Client: Here are the two sequences, starting with the target, a DUF3783 domain-containing protein from Coprothermobacter.
Target: MVASERFLLFHGFTEEELHVLIKTCKTLFPDKDLVFAVTTETNMQWKVSELIEEVLKEHEYMKQQKGV
The binder is an antibody Fv, heavy chain (HC) and light chain (LC), each numbered sequentially from its first residue.
Starting design: VH: EVQLVESGGGLVQPGGSLRLSCATSGYVFTFFDIHWMRQAPGKGLEWVAGIAPKHGTASHNQRFMDRFTISVDKSTSTAYMQMNSLRAEDTAVYYCARKRNLPRVRPDYNSPVWGQGTLVTVSS VL: DIQMTQSPSSLSASVGDRVTITCRASQDIGSSLNWYQQKPGKAPKLLIYYARRLQSGVPSRFSGSGSGTDYTLTISSLQPEDFATYYCQQSYRTRWTFGQGTKVEIK

Predicted structure:
Amino acid sequence: MVASERFLLFHGFTEEELHVLIKTCKTLFPDKDLVFAVTTETNMQWKVSELIEEVLKEHEYMKQQKGV
Amino acid sequence: EVQLVESGGGLVQPGGSLRLSCATSGYVFTFFDIHWMRQAPGKGLEWVAGIAPKHGTASHNQRFMDRFTISVDKSTSTAYMQMNSLRAEDTAVYYCARKRNLPRVRPDYNSPVWGQGTLVTVSS
Amino acid sequence: DIQMTQSPSSLSASVGDRVTITCRASQDIGSSLNWYQQKPGKAPKLLIYYARRLQSGVPSRFSGSGSGTDYTLTISSLQPEDFATYYCQQSYRTRWTFGQGTKVEIK
Repeated sequence: MVASERFLLFHGFTEEELHVLIKTCKTLFPDKDLVFAVTTETNMQWKVSELIEEVLKEHEYMKQQKGV
Repeated sequence: EVQLVESGGGLVQPGGSLRLSCATSGYVFTFFDIHWMRQAPGKGLEWVAGIAPKHGTASHNQRFMDRFTISVDKSTSTAYMQMNSLRAEDTAVYYCARKRNLPRVRPDYNSPVWGQGTLVTVSS
Repeated sequence: DIQMTQSPSSLSASVGDRVTITCRASQDIGSSLNWYQQKPGKAPKLLIYYARRLQSGVPSRFSGSGSGTDYTLTISSLQPEDFATYYCQQSYRTRWTFGQGTKVEIK
């Protein structure tokens, strides 16, 4: 099933590697709603479904703040 | 305007109890972990405990041997620290702070934010 | 726990001096290191987060550097308002730890 958002979760990358990865993804999919996140000690304790849900809630919250 | 406001400090006798509150506003409470720190007069900063509000998962500094217990109330966006069996050496300013637990790649959103502190004095 | 060791414990410097404070972690913390300034009777103020990122509103004379286990806070030209105690802190683990502090005194 295809979602409206494209969620990418990164684990173990350096900040420099992440910047390259994110830039590349945005270049490859310029018209897609790309949502990027990284693992943390806290969120690695969650079910994947919960992690996706919380990150997408944050993504939507941030869009509403900008849209106002 | 992100705000964390500590309250509940005051004067208490040794062996007594206090409950500190960390009232938060201006952000989505479950997106961040809450940490408690303290600073005794003339001393450095010391981490006391942290809690992830999503599941209420807490970590405590073993130095305090379960005398301090943290919790959250998601409906009021407030974290609490229950302090029991207080001792004179627990006299300190207590701070809460948030740290992002869902780090999207947005640098301005990743910086920790601290409250202003609440003083606890444990004295006979 | 990750131990954080600051050096020096105190220093005296003149206005205009370049000041350097170091922080060593007992293990690699992946640049998850913050620097705080604290003046007597005040809450700690965040200066630098993620080893080198300048917090909004902090003067550009403050900078952070380092990686792995070794980190440095630099004040390029010390000002009178920089008289304070400075702390490093790792946030790599949920259990935060702080350096013991470095007191910066003006000659």
Where does it sit on the target?

Consultant: Mostly on the target's long helix from E50 to M62, the strand V35 to V38, and the stretch from T40 to W46 between them. HC covers these, while LC reaches the target's E15 and E41. The patch mixes acidic residues (E15, E50, E54, E58) with greasy or aromatic ones (I22, F36, W46, Y61). Both the structures and the outcomes I describe are computed by a prediction model; no experiment has confirmed any of them.

Client: I'm planning to introduce three HC mutations together: F31→W, P103→G and Y109→I. What happens to binding?

Consultant: Binding is predicted to increase, so this design becomes the incumbent. F31 lay against the target's K57 and E58; W31 keeps both, adds Y61 and hydrogen-bonds to E54. G103 gives up P103's side-chain contact with V38 and T40 but keeps the backbone pairing with V38. I109 touches E58 and M62 only lightly, where Y109 lay firmly against them. HC R104 also gains a salt bridge with E58. W31's larger, polar-edged ring plausibly helps, but the three mutations can't be separated.

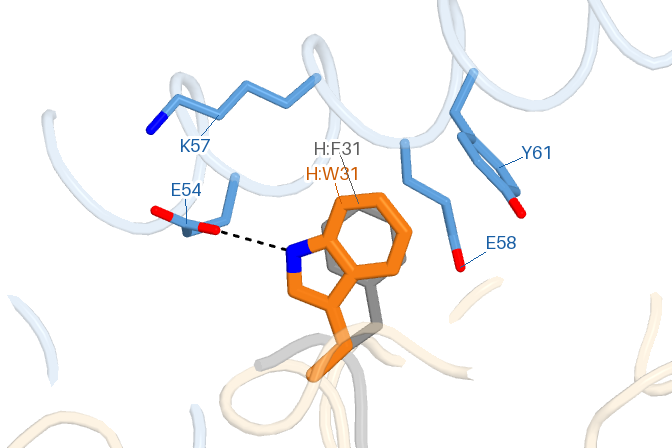
HC F31→W beside target residues E54, K57, E58 and Y61, with the old side chain gray, the new one orange and the target's residues blue. Each close-up shows one of several predicted models, with close polar atoms joined by dashes; the text goes by what most predictions agree on, which may be fewer bonds.

Client: True or false: HC G103→V with LC R93→I strengthens binding to the target.

Consultant: False; binding is predicted to get much weaker, and the incumbent stays. V103 keeps the backbone pairing with the target's V38 and adds side-chain contact with V38 and T40. Around it, though, HC N101 loses a backbone hydrogen bond to N43, and HC R104 trades its salt bridge with E58 for a hydrogen bond to H59. LC residue 93 grazes E41 before and after. The added bulk at 103 may disturb its neighbours, though the LC mutation could contribute.

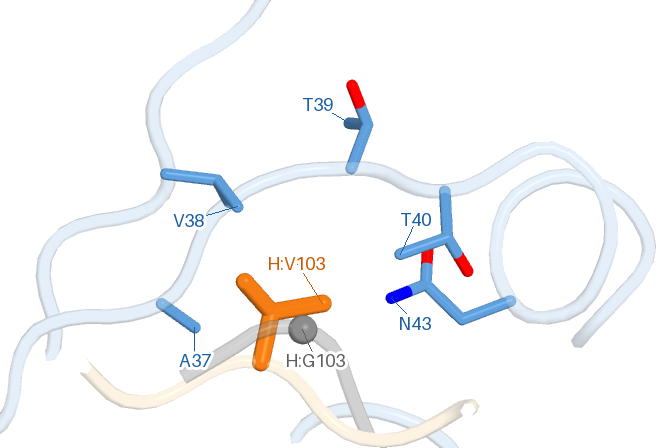
HC G103→V beside target residues A37, V38, T39, T40 and N43.

Client: Could HC T30→A, G103→F and R104→H give the binder a tighter hold on the target?

Consultant: No, a far looser hold is predicted, and the incumbent stays. F103 touches the target's V38 but loses the backbone pairing that G103 made there. H104 rests against E58 and M62, replacing R104's salt bridge with E58. T30's faint contact with E54 disappears in A30. Losing both the pairing and the salt bridge is a likely reason, but the trio hides each mutation's share.

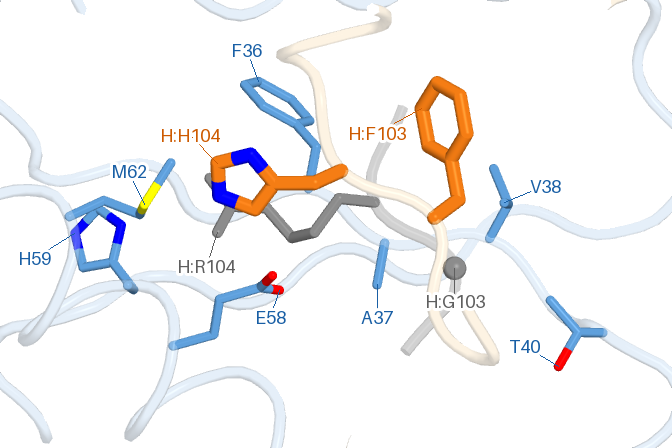
HC G103→F and R104→H beside target residues F36, A37, V38, T40, E58, H59 and M62.

Client: Is the HC G103→S variant, with nothing else changed, predicted to bind the target more strongly?

Consultant: No, it appears to bind more weakly, so G103 remains in the incumbent. On paper S103 gains: it keeps the backbone pairing with the target's V38, and its side chain adds hydrogen bonds to V38's backbone and to N43. Meanwhile HC N101 loses its backbone hydrogen bond to N43, and HC R104 loses its salt bridge with E58. Even a small side chain here may cost more nearby than it earns.

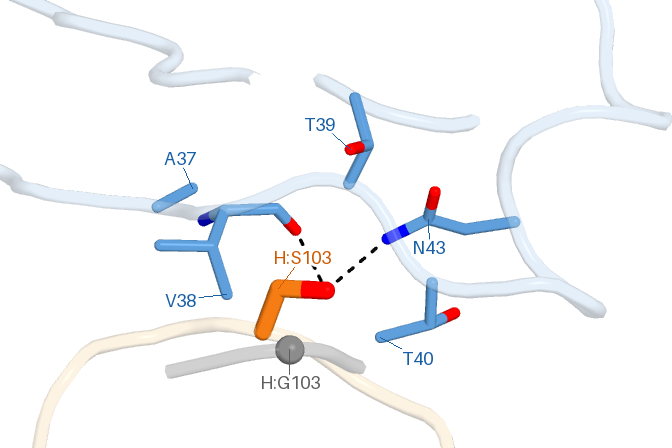
HC G103→S beside target residues A37, V38, T39, T40 and N43.

Client: Is binding lost with HC W31→F plus LC R52→S?

Consultant: Yes, predicted binding declines, and the incumbent keeps W31 and R52. F31 still lies against the target's K57 and E58 but loses W31's hydrogen bond to E54 and its contact with Y61, which HC V28 now touches instead. S52 makes no steady contact, whereas R52 formed a salt bridge with E15. Lost polar and charged contacts fit the decline, but it can't be divided between the chains.

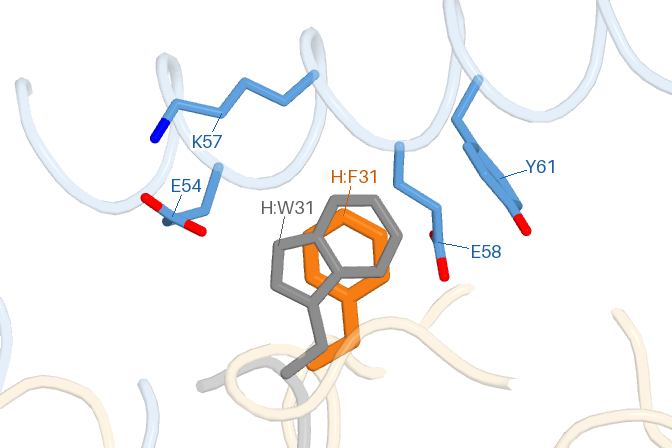
HC W31→F beside target residues E54, K57, E58 and Y61.

Client: Does the pair HC G103→A and LC S91→Y help or hurt?

Consultant: It hurts, according to the prediction, and the incumbent is unchanged. A103 keeps the backbone pairing with the target's V38 and adds a little side-chain contact there. HC R104 again swaps its salt bridge with E58 for a hydrogen bond to H59. LC residue 91 has no steady target contact as either S or Y. The lost salt bridge may matter, but Y91's bulk can't be excluded as a cause.

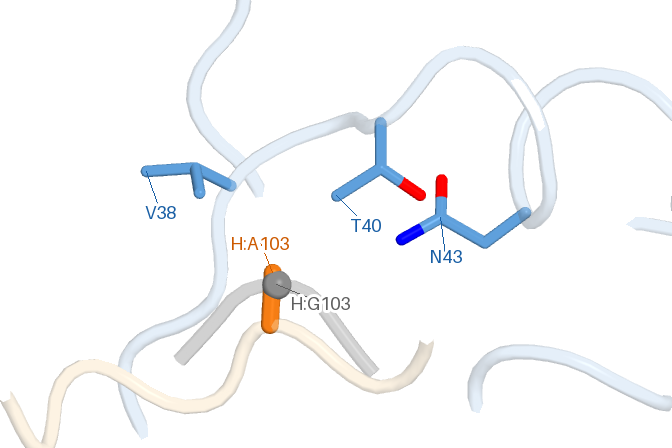
HC G103→A beside target residues V38, T40 and N43.

Client: I'm planning to introduce HC K54→V alone. What happens to binding?

Consultant: Binding is predicted to decrease, so K54 stays in the incumbent. K54 lies against the target's W46, E50 and E54 and forms a salt bridge with E54; V54 keeps only W46. HC H55 newly touches W46 and HC R104 gains a hydrogen bond to H59, while HC N101 loses its backbone hydrogen bond to N43. The likely reason is charge: valine can't answer two glutamates.

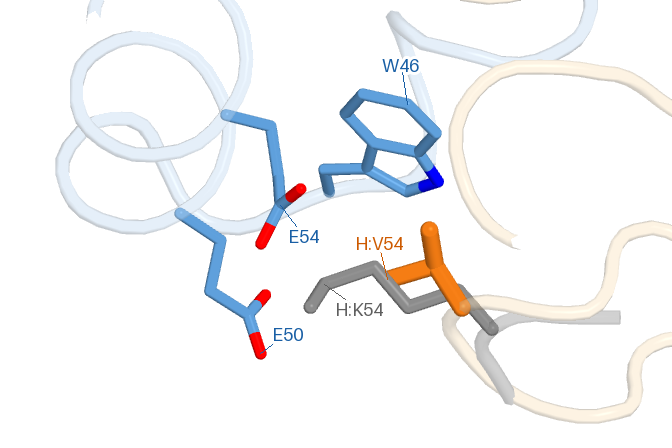
HC K54→V beside target residues W46, E50 and E54.

Client: True or false: HC V105→I strengthens binding to the target.

Consultant: False; predicted binding is essentially unchanged, and the incumbent stays. V105 sits against the target's I22, F36 and A37. I105 keeps those, reaches V38 and adds backbone pairing with F36. Elsewhere, HC R104 gains a hydrogen bond to H59 and LC S31 one to E15, while HC N101 loses its bond to N43 and LC R53 its salt bridge with E15. The two side chains are similarly greasy, which fits a near tie.

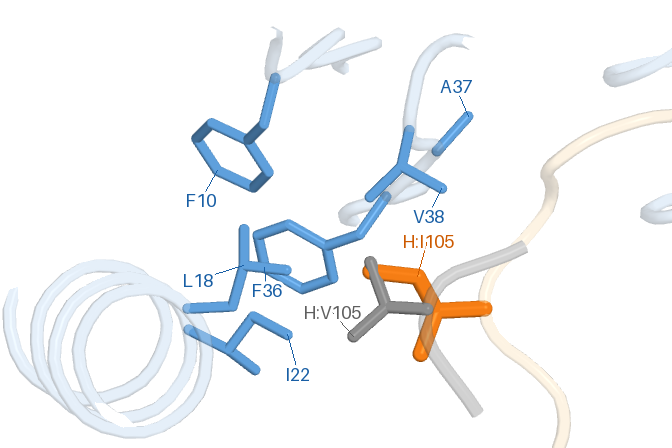
HC V105→I beside target residues F10, L18, I22, F36, A37 and V38.

Client: Could HC A52→E and I109→E together give the binder a tighter hold on the target?

Consultant: Yes, a tighter hold is predicted, and this design becomes the incumbent. A52 only brushed the target's T42; E52 lies against T42 and W46, and HC H55 now touches W46 too. E109 has no steady contact, where I109 had slight ones with E58 and M62. The longer side chain at 52 is a plausible source of the gain, but E109's effect isn't isolated.

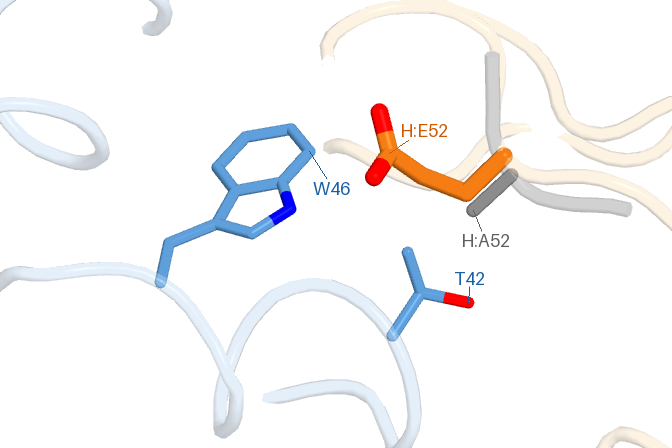
HC A52→E beside target residues T42 and W46.

Client: Is the variant with HC E52→N and LC Y50→G predicted to bind the target more strongly?

Consultant: No, it appears to bind far more weakly, and the incumbent stays. N52 keeps contact with the target's T42 but loses W46, which HC K54 also stops touching. G50 abandons Y50's contact with E15. A backbone hydrogen bond to N43 passes from HC N101 to L102, and HC E109 now sits near E58, acid against acid. Lost side-chain reach on both chains may explain the drop, in unknown proportions.

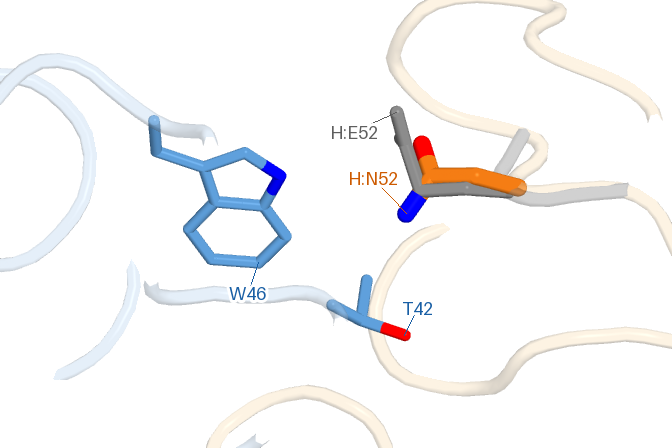
HC E52→N beside target residues T42 and W46.

Client: Is binding lost with HC E52→D?

Consultant: No, predicted binding is preserved, though not improved, so the incumbent keeps E52. D52 still lies against the target's T42 and exchanges E52's packing against W46 for a hydrogen bond to it. Keeping an acidic side chain at this position may be what makes the swap neutral.

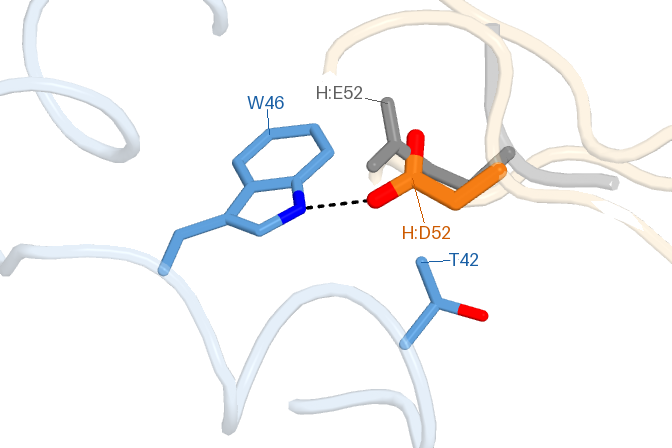
HC E52→D beside target residues T42 and W46.

Client: Does HC G103→L help or hurt?

Consultant: It hurts badly in the prediction, and G103 stays in the incumbent. L103 retains the backbone pairing with the target's V38 and adds contact with V38 and T40. In exchange, HC L102 leaves E58, and HC E109 ends up close to that same acid. With no other mutation involved, bulk at 103 is the likely problem, even when it adds greasy contact.

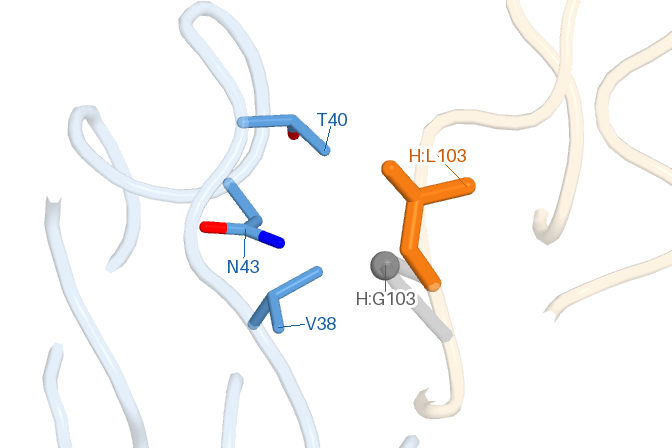
HC G103→L beside target residues V38, T40 and N43.

Client: I'm planning to introduce HC L102→Y and LC Y50→W. What happens to binding?

Consultant: Binding is predicted to decrease sharply, and the incumbent stays. Y102 still meets the target's W46 and E54 but exchanges E58 for V55. W50 remains against E15, as Y50 was. Nearby, HC W31 loses K57, K54 loses W46, N101 loses its backbone hydrogen bond to N43, and E109 sits close to E58. Two larger side chains may be crowding the interface; which one matters more is unresolved.

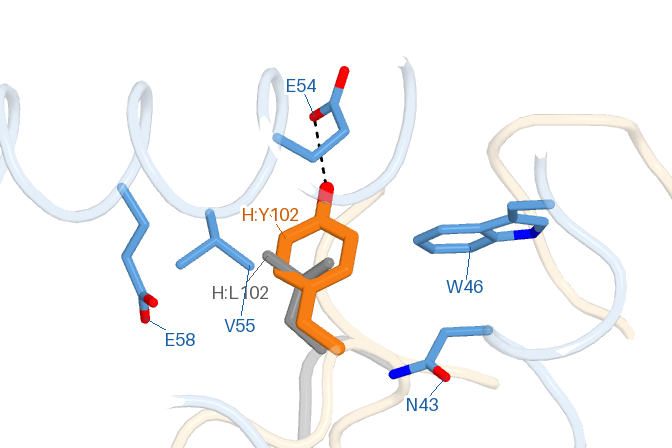
HC L102→Y beside target residues N43, W46, E54, V55 and E58.

Client: True or false: HC R100→T strengthens binding to the target.

Consultant: True, binding is predicted to improve, and this design becomes the incumbent. R100 formed a salt bridge with the target's E58; T100 makes no steady contact. HC L102 gains a backbone hydrogen bond to N43, and R104's side chain gains one to F36's backbone, while V105 leaves L18. The contacts don't fully explain why losing a salt bridge helps. One possibility is that R100's charge was redundant, since HC R104 and R106 still pair with E58.

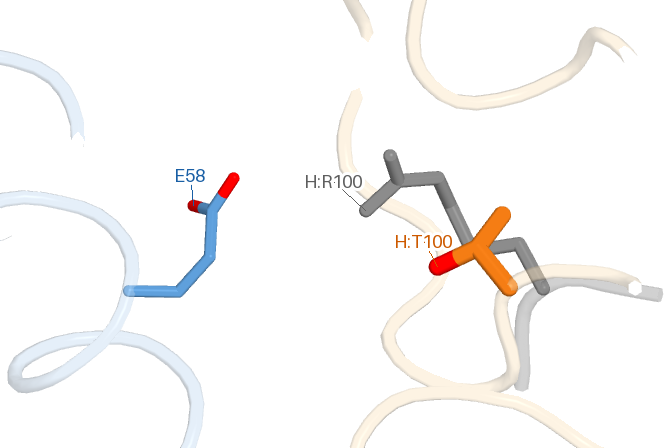
HC R100→T beside target residue E58.

Client: Could HC K54→N, R106→M and E109→F give the binder a tighter hold on the target?

Consultant: No, a looser hold is predicted, and the incumbent stays. N54 only grazes the target's E54, losing K54's salt bridge and its contacts with W46 and E50. M106 has no steady contact, where R106 bridged to E58 and touched M62. F109 does settle against M62, relieving E109's closeness to E58. HC N101 loses backbone hydrogen bonds to T40 and N43, while HC R104 gains V35 and LC R93 gains E41. Removing two positive charges from an acidic patch probably costs binding, though the mutations aren't separated.

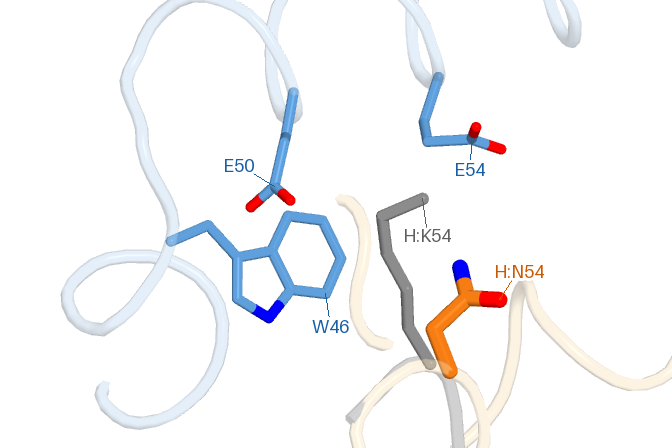
HC K54→N beside target residues W46, E50 and E54.

Client: Is the variant with HC W31→V, E52→W and V105→E predicted to bind the target more strongly?

Consultant: No, it appears to bind far more weakly, and the incumbent stays. The model can't place this variant reliably, so its new contacts can't be read. What's at stake is clear: W31's contacts with the target's E54, K57, E58 and Y61, E52's with T42 and W46, and V105's with I22, F36 and A37. A charge at 105, facing that greasy pocket, is a plausible culprit, but not a proven one.

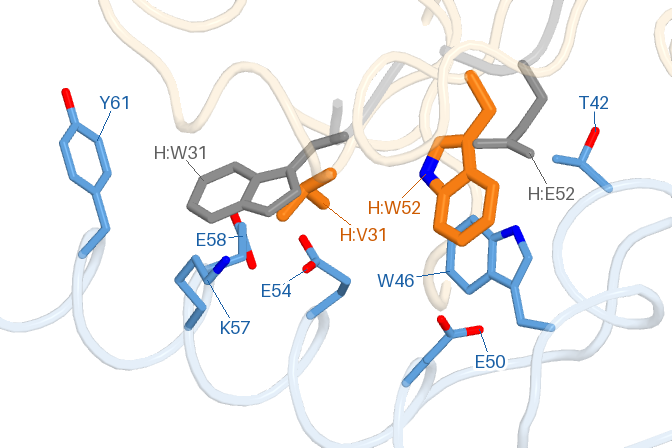
HC W31→V and E52→W beside target residues T42, W46, E50, E54, K57, E58 and Y61.

Client: Is binding lost with HC E52→D, now that T100 is in place?

Consultant: No, it's preserved in the prediction, with no real gain, so the incumbent keeps E52. D52 again touches the target's T42 and hydrogen-bonds to W46 in place of packing against it. HC K54 adds a salt bridge with E50. Either acid seems to suit this position.

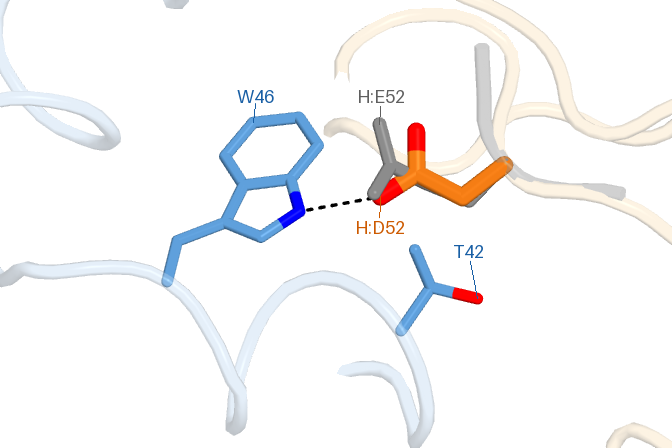
HC E52→D beside target residues T42 and W46.

Client: Which design stands as the best overall?

Consultant: The one that introduced T100. Relative to the start it carries HC F31→W, A52→E, R100→T, P103→G and Y109→E, and its predicted binding is far better. The model is moderately confident in the interface.
Final design: VH: EVQLVESGGGLVQPGGSLRLSCATSGYVFTWFDIHWMRQAPGKGLEWVAGIEPKHGTASHNQRFMDRFTISVDKSTSTAYMQMNSLRAEDTAVYYCARKTNLGRVRPDENSPVWGQGTLVTVSS VL: DIQMTQSPSSLSASVGDRVTITCRASQDIGSSLNWYQQKPGKAPKLLIYYARRLQSGVPSRFSGSGSGTDYTLTISSLQPEDFATYYCQQSYRTRWTFGQGTKVEIK

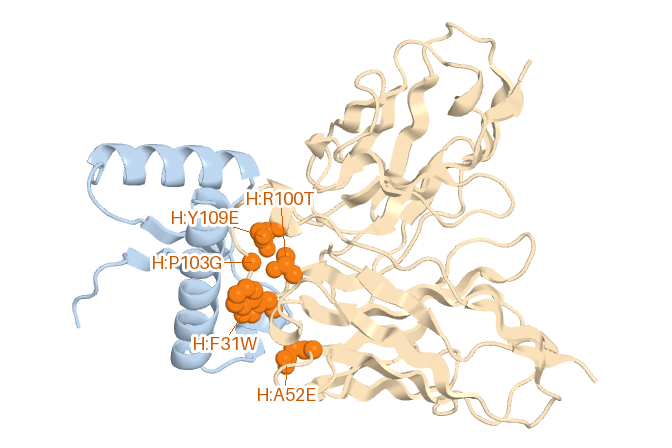
The whole final complex, with the target pale blue, the binder pale orange, and the side chains that differ from the start as orange spheres.

Client: So what does this target want from a binder?

Consultant: The predictions favor an HC-led interface. Position 103 wants glycine: A, S, V, L and F all fared worse, and S and L did so alone. Backbone pairing with the target's V38 is worth keeping, but doesn't rescue a bulkier residue. Position 54 wants lysine for the target's E50 and E54; valine alone weakened binding. Position 52 accepts E or D beside T42 and W46, and 105 accepts V or I against I22, F36 and A37.

Other lessons are softer, because mutations came together. Tryptophan at HC 31, leucine at 102 and arginines at 104 and 106 look worth keeping, as do LC Y50 and R52 near the target's E15. Positive charge suits this acidic patch, yet T100 beat R100, so more isn't always better. E109 remains an open question, sitting close to the target's E58. What to avoid is bulk at 103, loss of charge at 54 and, more tentatively, an acid at 105.